# Editing a minibinder against a clostridial L,D-transpeptidase

The target is an L,D-transpeptidase from Clostridia, possibly a single domain of it.

Target sequence: MSAGILIEKSVRMLTAEDRQGKVLLRCRIALGKQPEGHKRREGDGRTPEGNYYICLKRKEGRFGPALGLSYPSAGDAAGACRDGRLDPSVLPLFEEADRLRKRPPWGTSLGGEIYLHGGGSEQDWTAGCIALNDDDMAVLFELCDVGDRVRIIP

Starting binder: MSEEELVEEAVKKVKRAARKLAKKHGMTPEEMAKRFARKYPSDELSVLRKALKRAIEEFRREQ

The two are predicted to dock like this:
Amino acid sequence: MSAGILIEKSVRMLTAEDRQGKVLLRCRIALGKQPEGHKRREGDGRTPEGNYYICLKRKEGRFGPALGLSYPSAGDAAGACRDGRLDPSVLPLFEEADRLRKRPPWGTSLGGEIYLHGGGSEQDWTAGCIALNDDDMAVLFELCDVGDRVRIIP
Amino acid sequence: MSEEELVEEAVKKVKRAARKLAKKHGMTPEEMAKRFARKYPSDELSVLRKALKRAIEEFRREQ
């Protein structure tokens, strides 16, 4: 099943919809410990903002099933280059990953490994990942496929 | 895709989610599907609700 995901950071909500806009799931989420603002680098505790896609599915992780997001996007990488936070020579790797709908480089100064995962949603507790209650994450994991779009707005 | 086609696909998905989480919590899949159904009561979630109702029925037949 193909789903579009909207994450509204300000209200701590995730909505998954089919291609016709029919709501498939709506649930509460938790953000990184620094919940305001777009993630700019590894360790800043912020949750990304922007347009992403699911780049991998992990059946078992520390907090159960998880969906990996395509942070940093090519746009994130381009912005970091303009700000002097990333060597421009690596920008083509991010652009290639985005074009091919593959996992972007993780482990640069921008960080990576941003997941949708379980573990609870009562308060913002992650390093930047998006946490769901376990029941919601179990359902979401089955509804989503690699390549599904994820929009994260403030 | 028709709503019925969406519901049929969703039944397969919610059954898989229910089996996995039921195993983790030491519950039957039927009990887990009922827990999901109580969690998602909104009419806005009509596809998920219909899928869960059918999944509960199918788990009962499998017992």

All structures and binding effects here are computed, and none has been measured.

## Variant 1: M1I and L6A

Q: The starting binder is the first baseline. Its M1 grazes target Q20, and its L6, in helix 1, rests on target D18. What do M1I and L6A do?

A: Predicted affinity falls sharply, and the binder has no reliable placement. Alanine removes most of the side chain that met D18, a plausible cost, though either edit could be responsible.

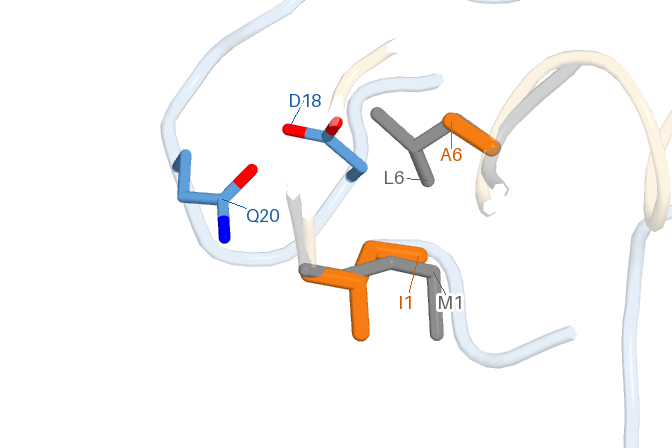
L6A and M1I near target D18 and Q20, laid onto the baseline pose, with old side chains gray, new ones orange and target residues blue. Only one of the repeated predictions is pictured each time, with dashes for its possible hydrogen bonds; the text follows the consensus of the predictions, so the two can differ.

## Variant 2: K13Y and K39N

Q: Binder K13, in helix 1, lies against target M1 and E142. Binder K39, in helix 2, touches target D135 and forms a salt bridge with D136. How do K13Y and K39N fare?

A: Computed binding goes far down, with no convincing pose. Both edits remove positive charge facing acidic residues, which may explain the loss, but their shares cannot be separated.

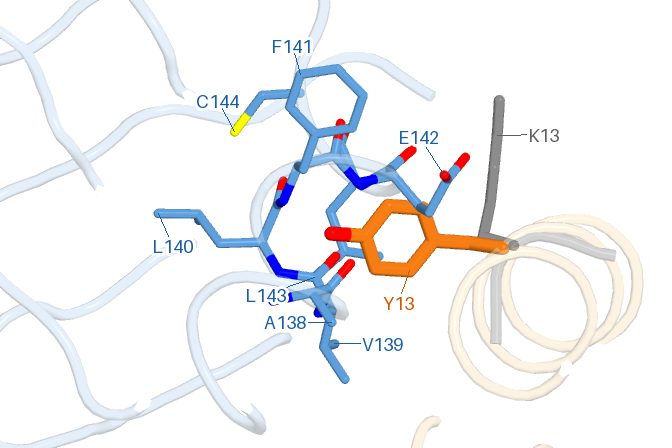
K13Y beside target residues A138 to C144, laid onto the baseline pose.

## Variant 3: L21V

Q: Binder L21, in helix 1, packs against target D135. What follows from the shorter side chain of L21V?

A: This edit alone is expected to hurt badly, and the docking becomes uncertain. Valine may fall short of D135, and its branching near the backbone suits a helix less well.

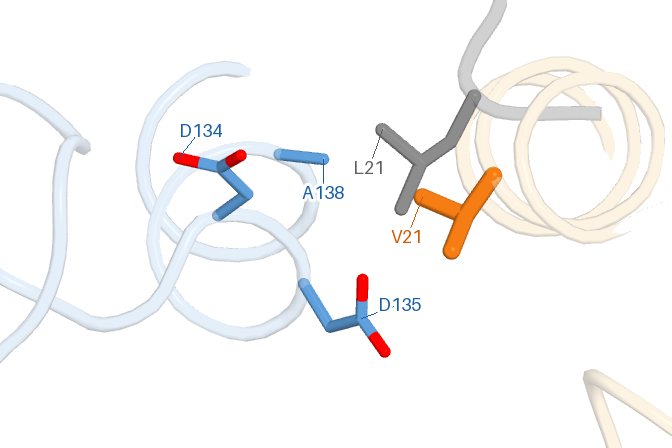
L21V near target D134, D135 and A138.

## Variant 4: R16W and A17R

Q: In helix 1, binder R16 packs and pairs with target E142, while binder A17 sits against target A138 and V139. What about R16W with A17R?

A: Predicted affinity is much lower, and no dependable complex emerges. Tryptophan cannot form the salt bridge, and arginine may crowd a spot that fits alanine. Either could be enough.

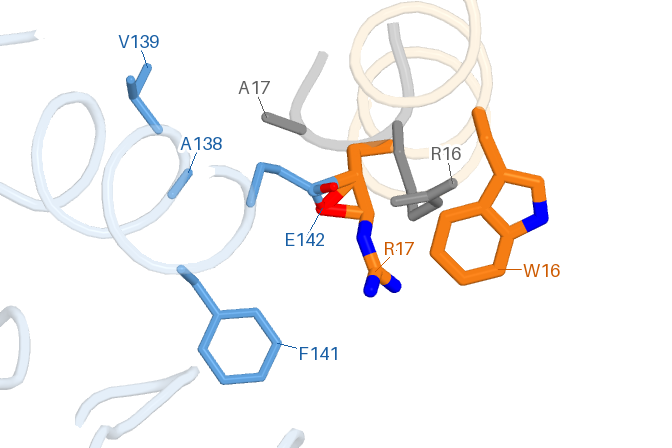
R16W and A17R facing target A138, V139, F141 and E142.

## Variant 5: R16K and K24R

Q: Binder R16 bridges to target E142, and binder K24, also in helix 1, only brushes target D134. What happens with R16K and K24R, which both keep their charge?

A: Computed binding drops steeply. K16 retains the packing and the salt bridge, R24 skims target G64 and P65, and binder V47 loses touch with target K22. These small changes do not readily explain so large a drop.

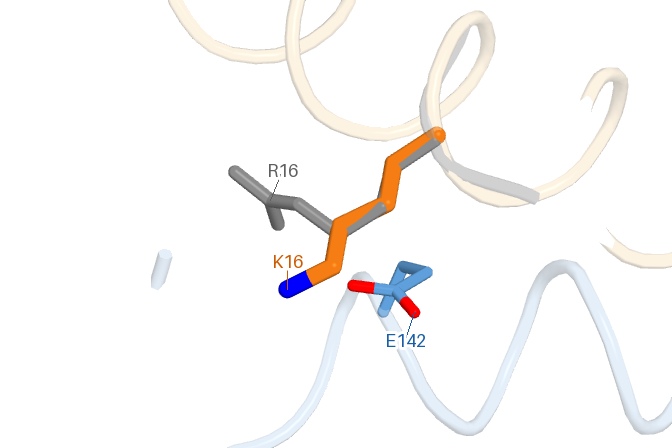
R16K beside target E142.

## Variant 6: K20L

Q: Binder K20, in helix 1, makes a salt bridge with target E142. How does the hydrophobic substitution K20L compare?

A: Predicted affinity falls a long way, and the model cannot place the binder with confidence. Leucine offers the glutamate no counter-charge, so the missing ion pair is the likely cause.

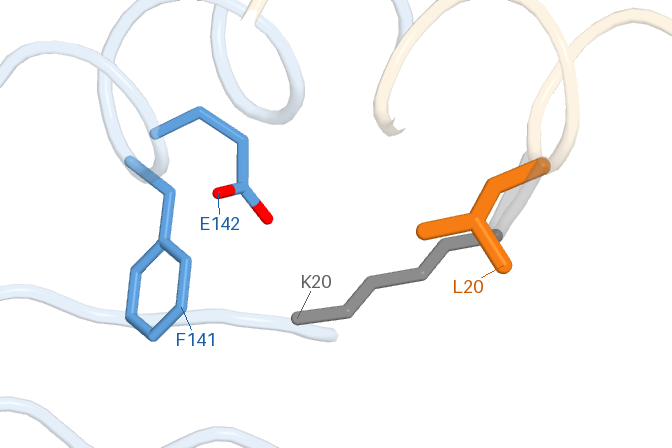
K20L near target F141 and E142.

## Variant 7: L6E and L45N

Q: Binder L6 contacts target D18, and binder L45, in the loop before helix 3, lies on target V23 and L25. What comes of the polar edits L6E and L45N?

A: The pair is expected to hurt greatly, and the binder shifts. E6 only grazes target S2, R19 and Q20, and N45 holds no lasting contact. Binder K13 now pairs with target D145, but binder E9 comes close to that same negative charge. Binder H25 gains a hydrogen bond to target D135, while binder R35 and F36 let go of it and binder A17 leaves target A138. Losing the hydrophobic side chains probably loosens the original fit, though neither edit is isolated.

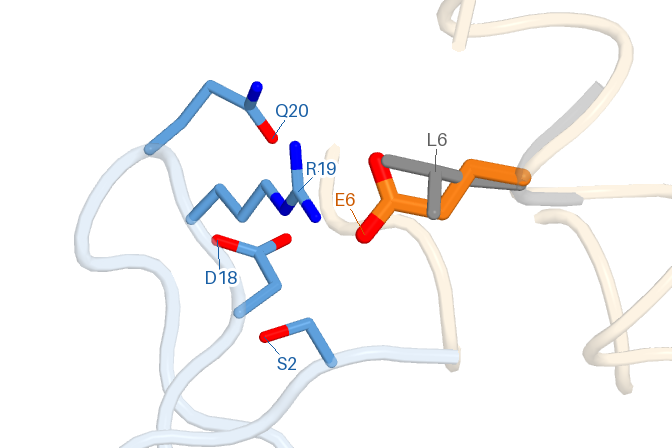
L6E near target S2, D18, R19 and Q20, with the old binder laid onto the new pose.

## Variant 8: K24R

Q: Binder K24 has just a glancing contact with target D134. What does K24R do by itself?

A: Computed binding is far weaker, with no trustworthy pose. The old contact is too faint to explain this. K24R could therefore account for the loss in variant 5, leaving R16K unjudged.

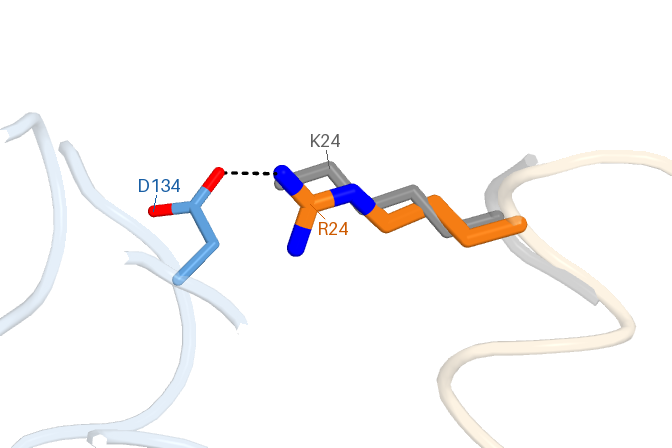
K24R near target D134.

## Variant 9: E9L and Y40F

Q: Binder E9, in helix 1, touches target M1 and hydrogen-bonds to its backbone. Binder Y40, in the loop after helix 2, packs on target L25 and hydrogen-bonds to D136. How do E9L and Y40F fare?

A: Predicted affinity is far lower, and the placement is unresolved. Each edit removes a hydrogen-bonding group, but this pair cannot show which matters.

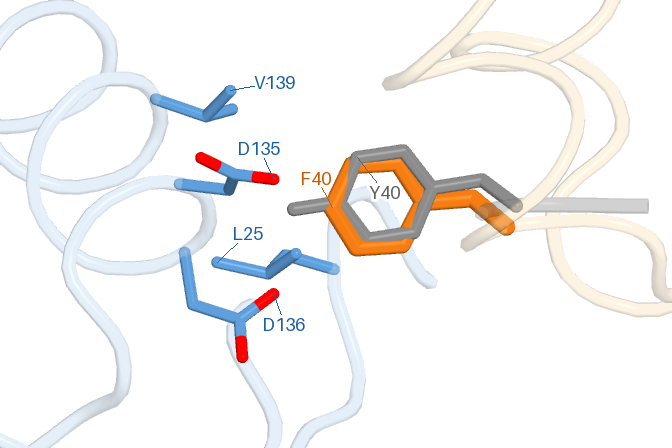
Y40F among target L25, D135, D136 and V139.

## Variant 10: E9Y

Q: Binder E9 meets target M1 through packing and a backbone hydrogen bond. What does the aromatic ring of E9Y bring?

A: Predicted affinity rises greatly, and this variant becomes the baseline. Y9 still lies against target M1 but hydrogen-bonds to the backbone of target L143. Binder M1 gains contact with target M1, and binder K13 with L143, while binder V47 leaves target L24. The ring probably offers a broader packing surface, and shedding a negative charge near an acidic region may also help.

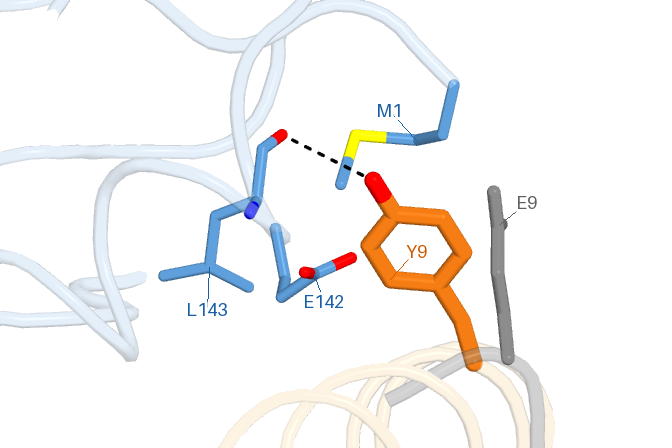
E9Y with target M1, E142 and L143.

## Variant 11: Y9V and R16Y

Q: Binder Y9 now contacts target M1 and the L143 backbone, and binder R16 pairs with target E142. What is the effect of Y9V with R16Y?

A: Computed binding goes down heavily, and no clear pose remains. Valine lacks the ring's reach, and tyrosine at 16 lacks the charge. Both may contribute.

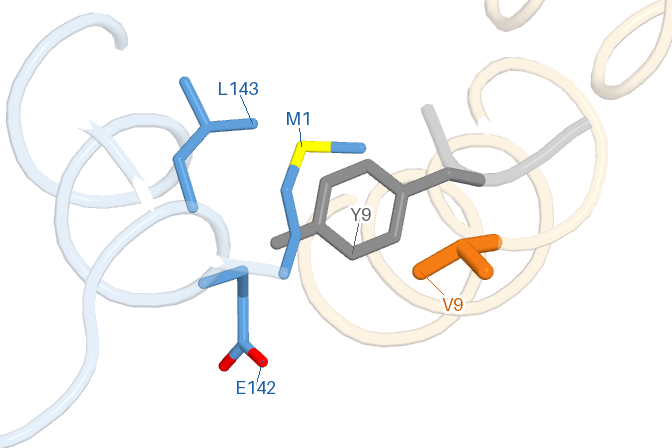
Y9V near target M1, E142 and L143.

## Variant 12: K20L

Q: Binder K20 still forms its salt bridge with target E142. How does K20L behave with Y9 in place?

A: Again predicted affinity is much lower. L20 merely brushes target P65, and a new contact between binder L6 and target M1 does not compensate. The same loss on two baselines points to the missing charge.

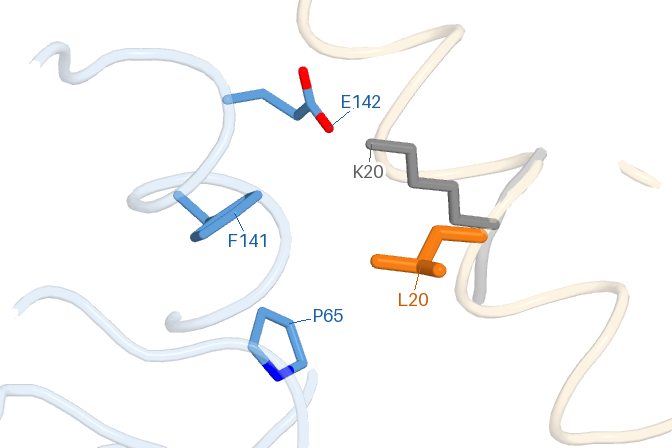
L20 in place of K20, near target P65, F141 and E142.

## Variant 13: K20R

Q: What if the same binder lysine, paired with target E142, undergoes K20R?

A: Predicted affinity is essentially unchanged, so the baseline keeps K20. R20 preserves the salt bridge and also leans on target F141, with no evident benefit. Positive charge seems to matter more here than the exact side chain.

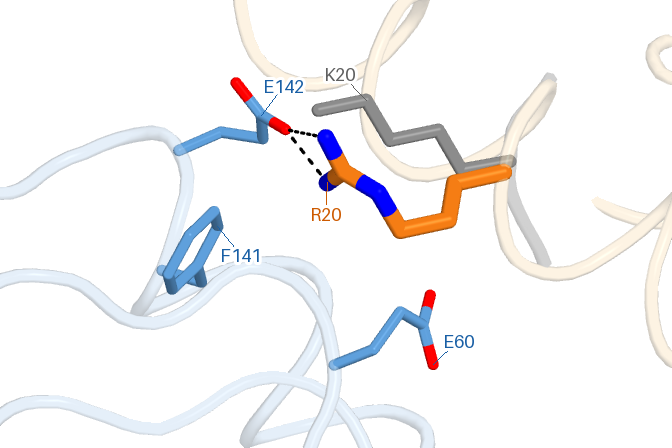
K20R near target E60, F141 and E142.

## Variant 14: Y40F

Q: Binder Y40 rests on target L25 and hydrogen-bonds to D136. What does Y40F do alone?

A: It is expected to hurt severely, and the binder's position becomes doubtful. Only the hydroxyl is gone, so the bond to D136 appears important. This edit may also have been enough to cause the loss in variant 9.

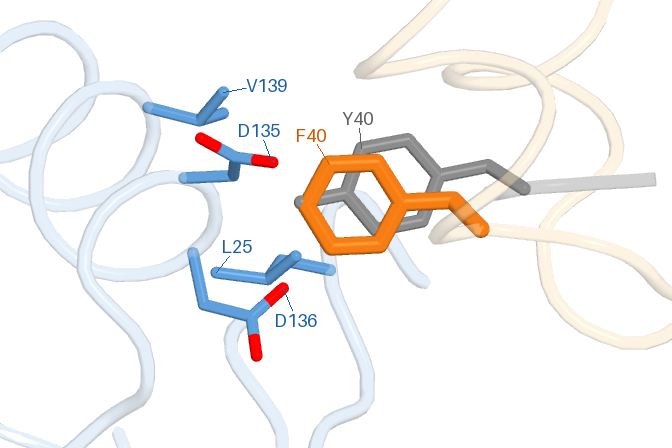
Y40F on its own, near target L25, D135, D136 and V139.

## Variant 15: K34E and A37L

Q: Binder K34 and A37, both in helix 2, make no persistent contact with the target. What do K34E and A37L change?

A: Computed binding goes up, and both edits join the baseline. Neither new residue holds a target contact, so the interface does not explain the gain. They might steady the binder's own fold, but that is speculation.

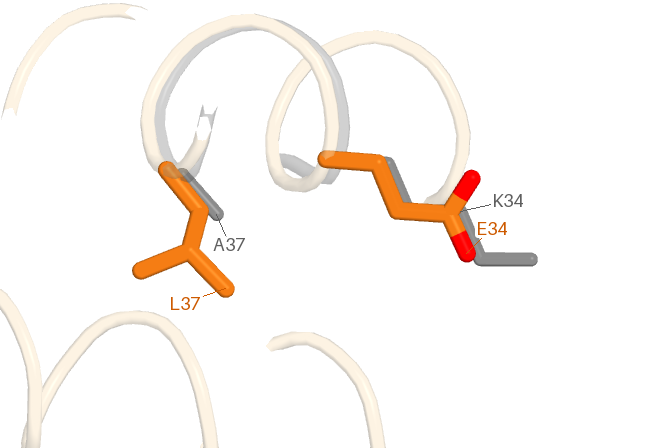
K34E and A37L, with no target residue close enough to be drawn.

## Variant 16: A10V and P41R

Q: Binder A10, in helix 1, and P41, in the loop after helix 2, also lack stable target contacts. How do A10V and P41R fare?

A: Predicted affinity is higher, and both edits are carried forward. V10 reaches target L143, while R41 has no regular partner on the target. Binder Y9 loses its hydrogen bond to L143, so that bond seems dispensable, and binder E44 stops packing on target V23. The new hydrophobic contact is a plausible source of the gain, though P41R may contribute.

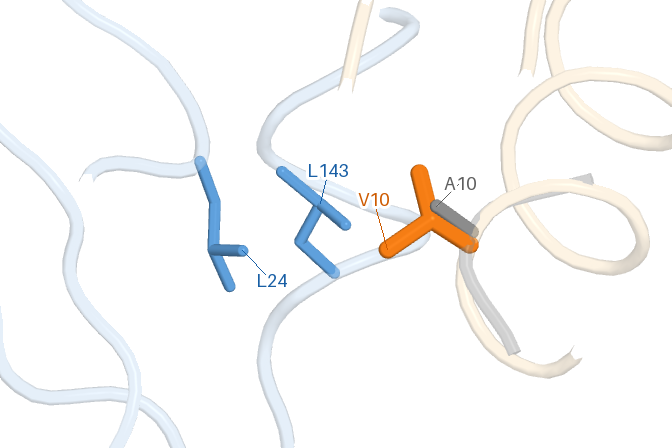
A10V near target L24 and L143.

## Variant 17: L6Y and V47A

Q: Binder L6 now packs against target D18, K22 and L24, and binder V47, in helix 3, against target K22. What results from L6Y with V47A?

A: Predicted affinity falls, and the baseline stands. Y6 keeps only D18, and A47 just skims target L24. Binder A17, Y40 and L48 gain contacts with target E142, V139 and L24 respectively, but binder M1 loses target M1 and binder K13 loses target L143. Thinner packing around target K22 may be the cost, and both edits reduce it.

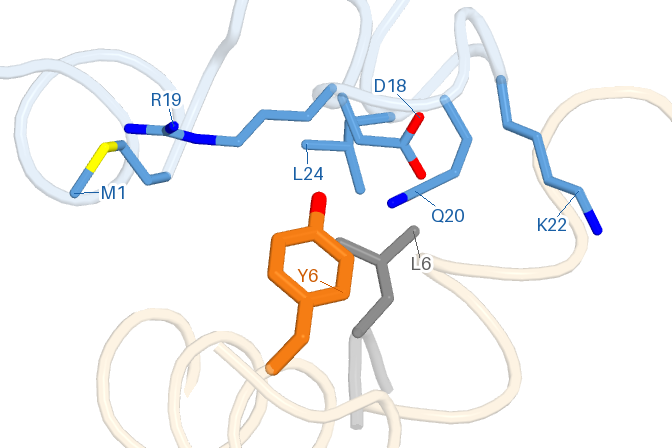
L6Y among target M1, D18, R19, Q20, K22 and L24.

## The resulting design

The best design is variant 16, carrying E9Y, A10V, K34E, A37L and P41R. Its predicted affinity is far higher than that of the starting binder, and its modelled interface is confident.

Final binder: MSEEELVEYVVKKVKRAARKLAKKHGMTPEEMAERFLRKYRSDELSVLRKALKRAIEEFRREQ

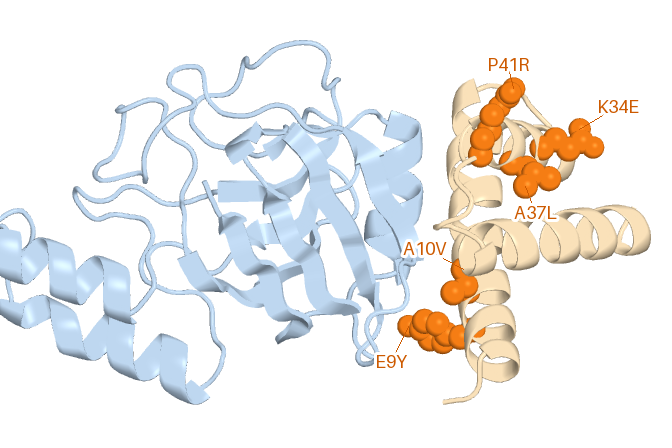
The final complex, with the target pale blue, the binder pale orange and the side chains that differ from the start as orange spheres.

## What this target wants

The predictions favor positive charge along the target's acidic helix. Binder R16 and K20 pair with target E142, binder R35 with D135, and binder K39 with D136. The evidence is clearest at position 20, where lysine or arginine serves and leucine does not. Binder Y40 should keep its hydroxyl for target D136.

They also favor close packing around those polar contacts. Tyrosine at binder position 9, against target M1, gives the largest predicted gain, and binder V10 and K13 cover target L143. Binder A17, L21 and F36 meet the target's D135, A138 and V139 surface, while binder L6, L45 and V47 cover target D18, K22, L24 and L25. Binder E44 adds a salt bridge to target R26. Several of these were edited only in pairs or not at all, so their individual importance is uncertain.

The single edits to avoid, on these predictions, are K20L, L21V, K24R and Y40F. The last three look conservative, yet each brings a large drop in computed binding.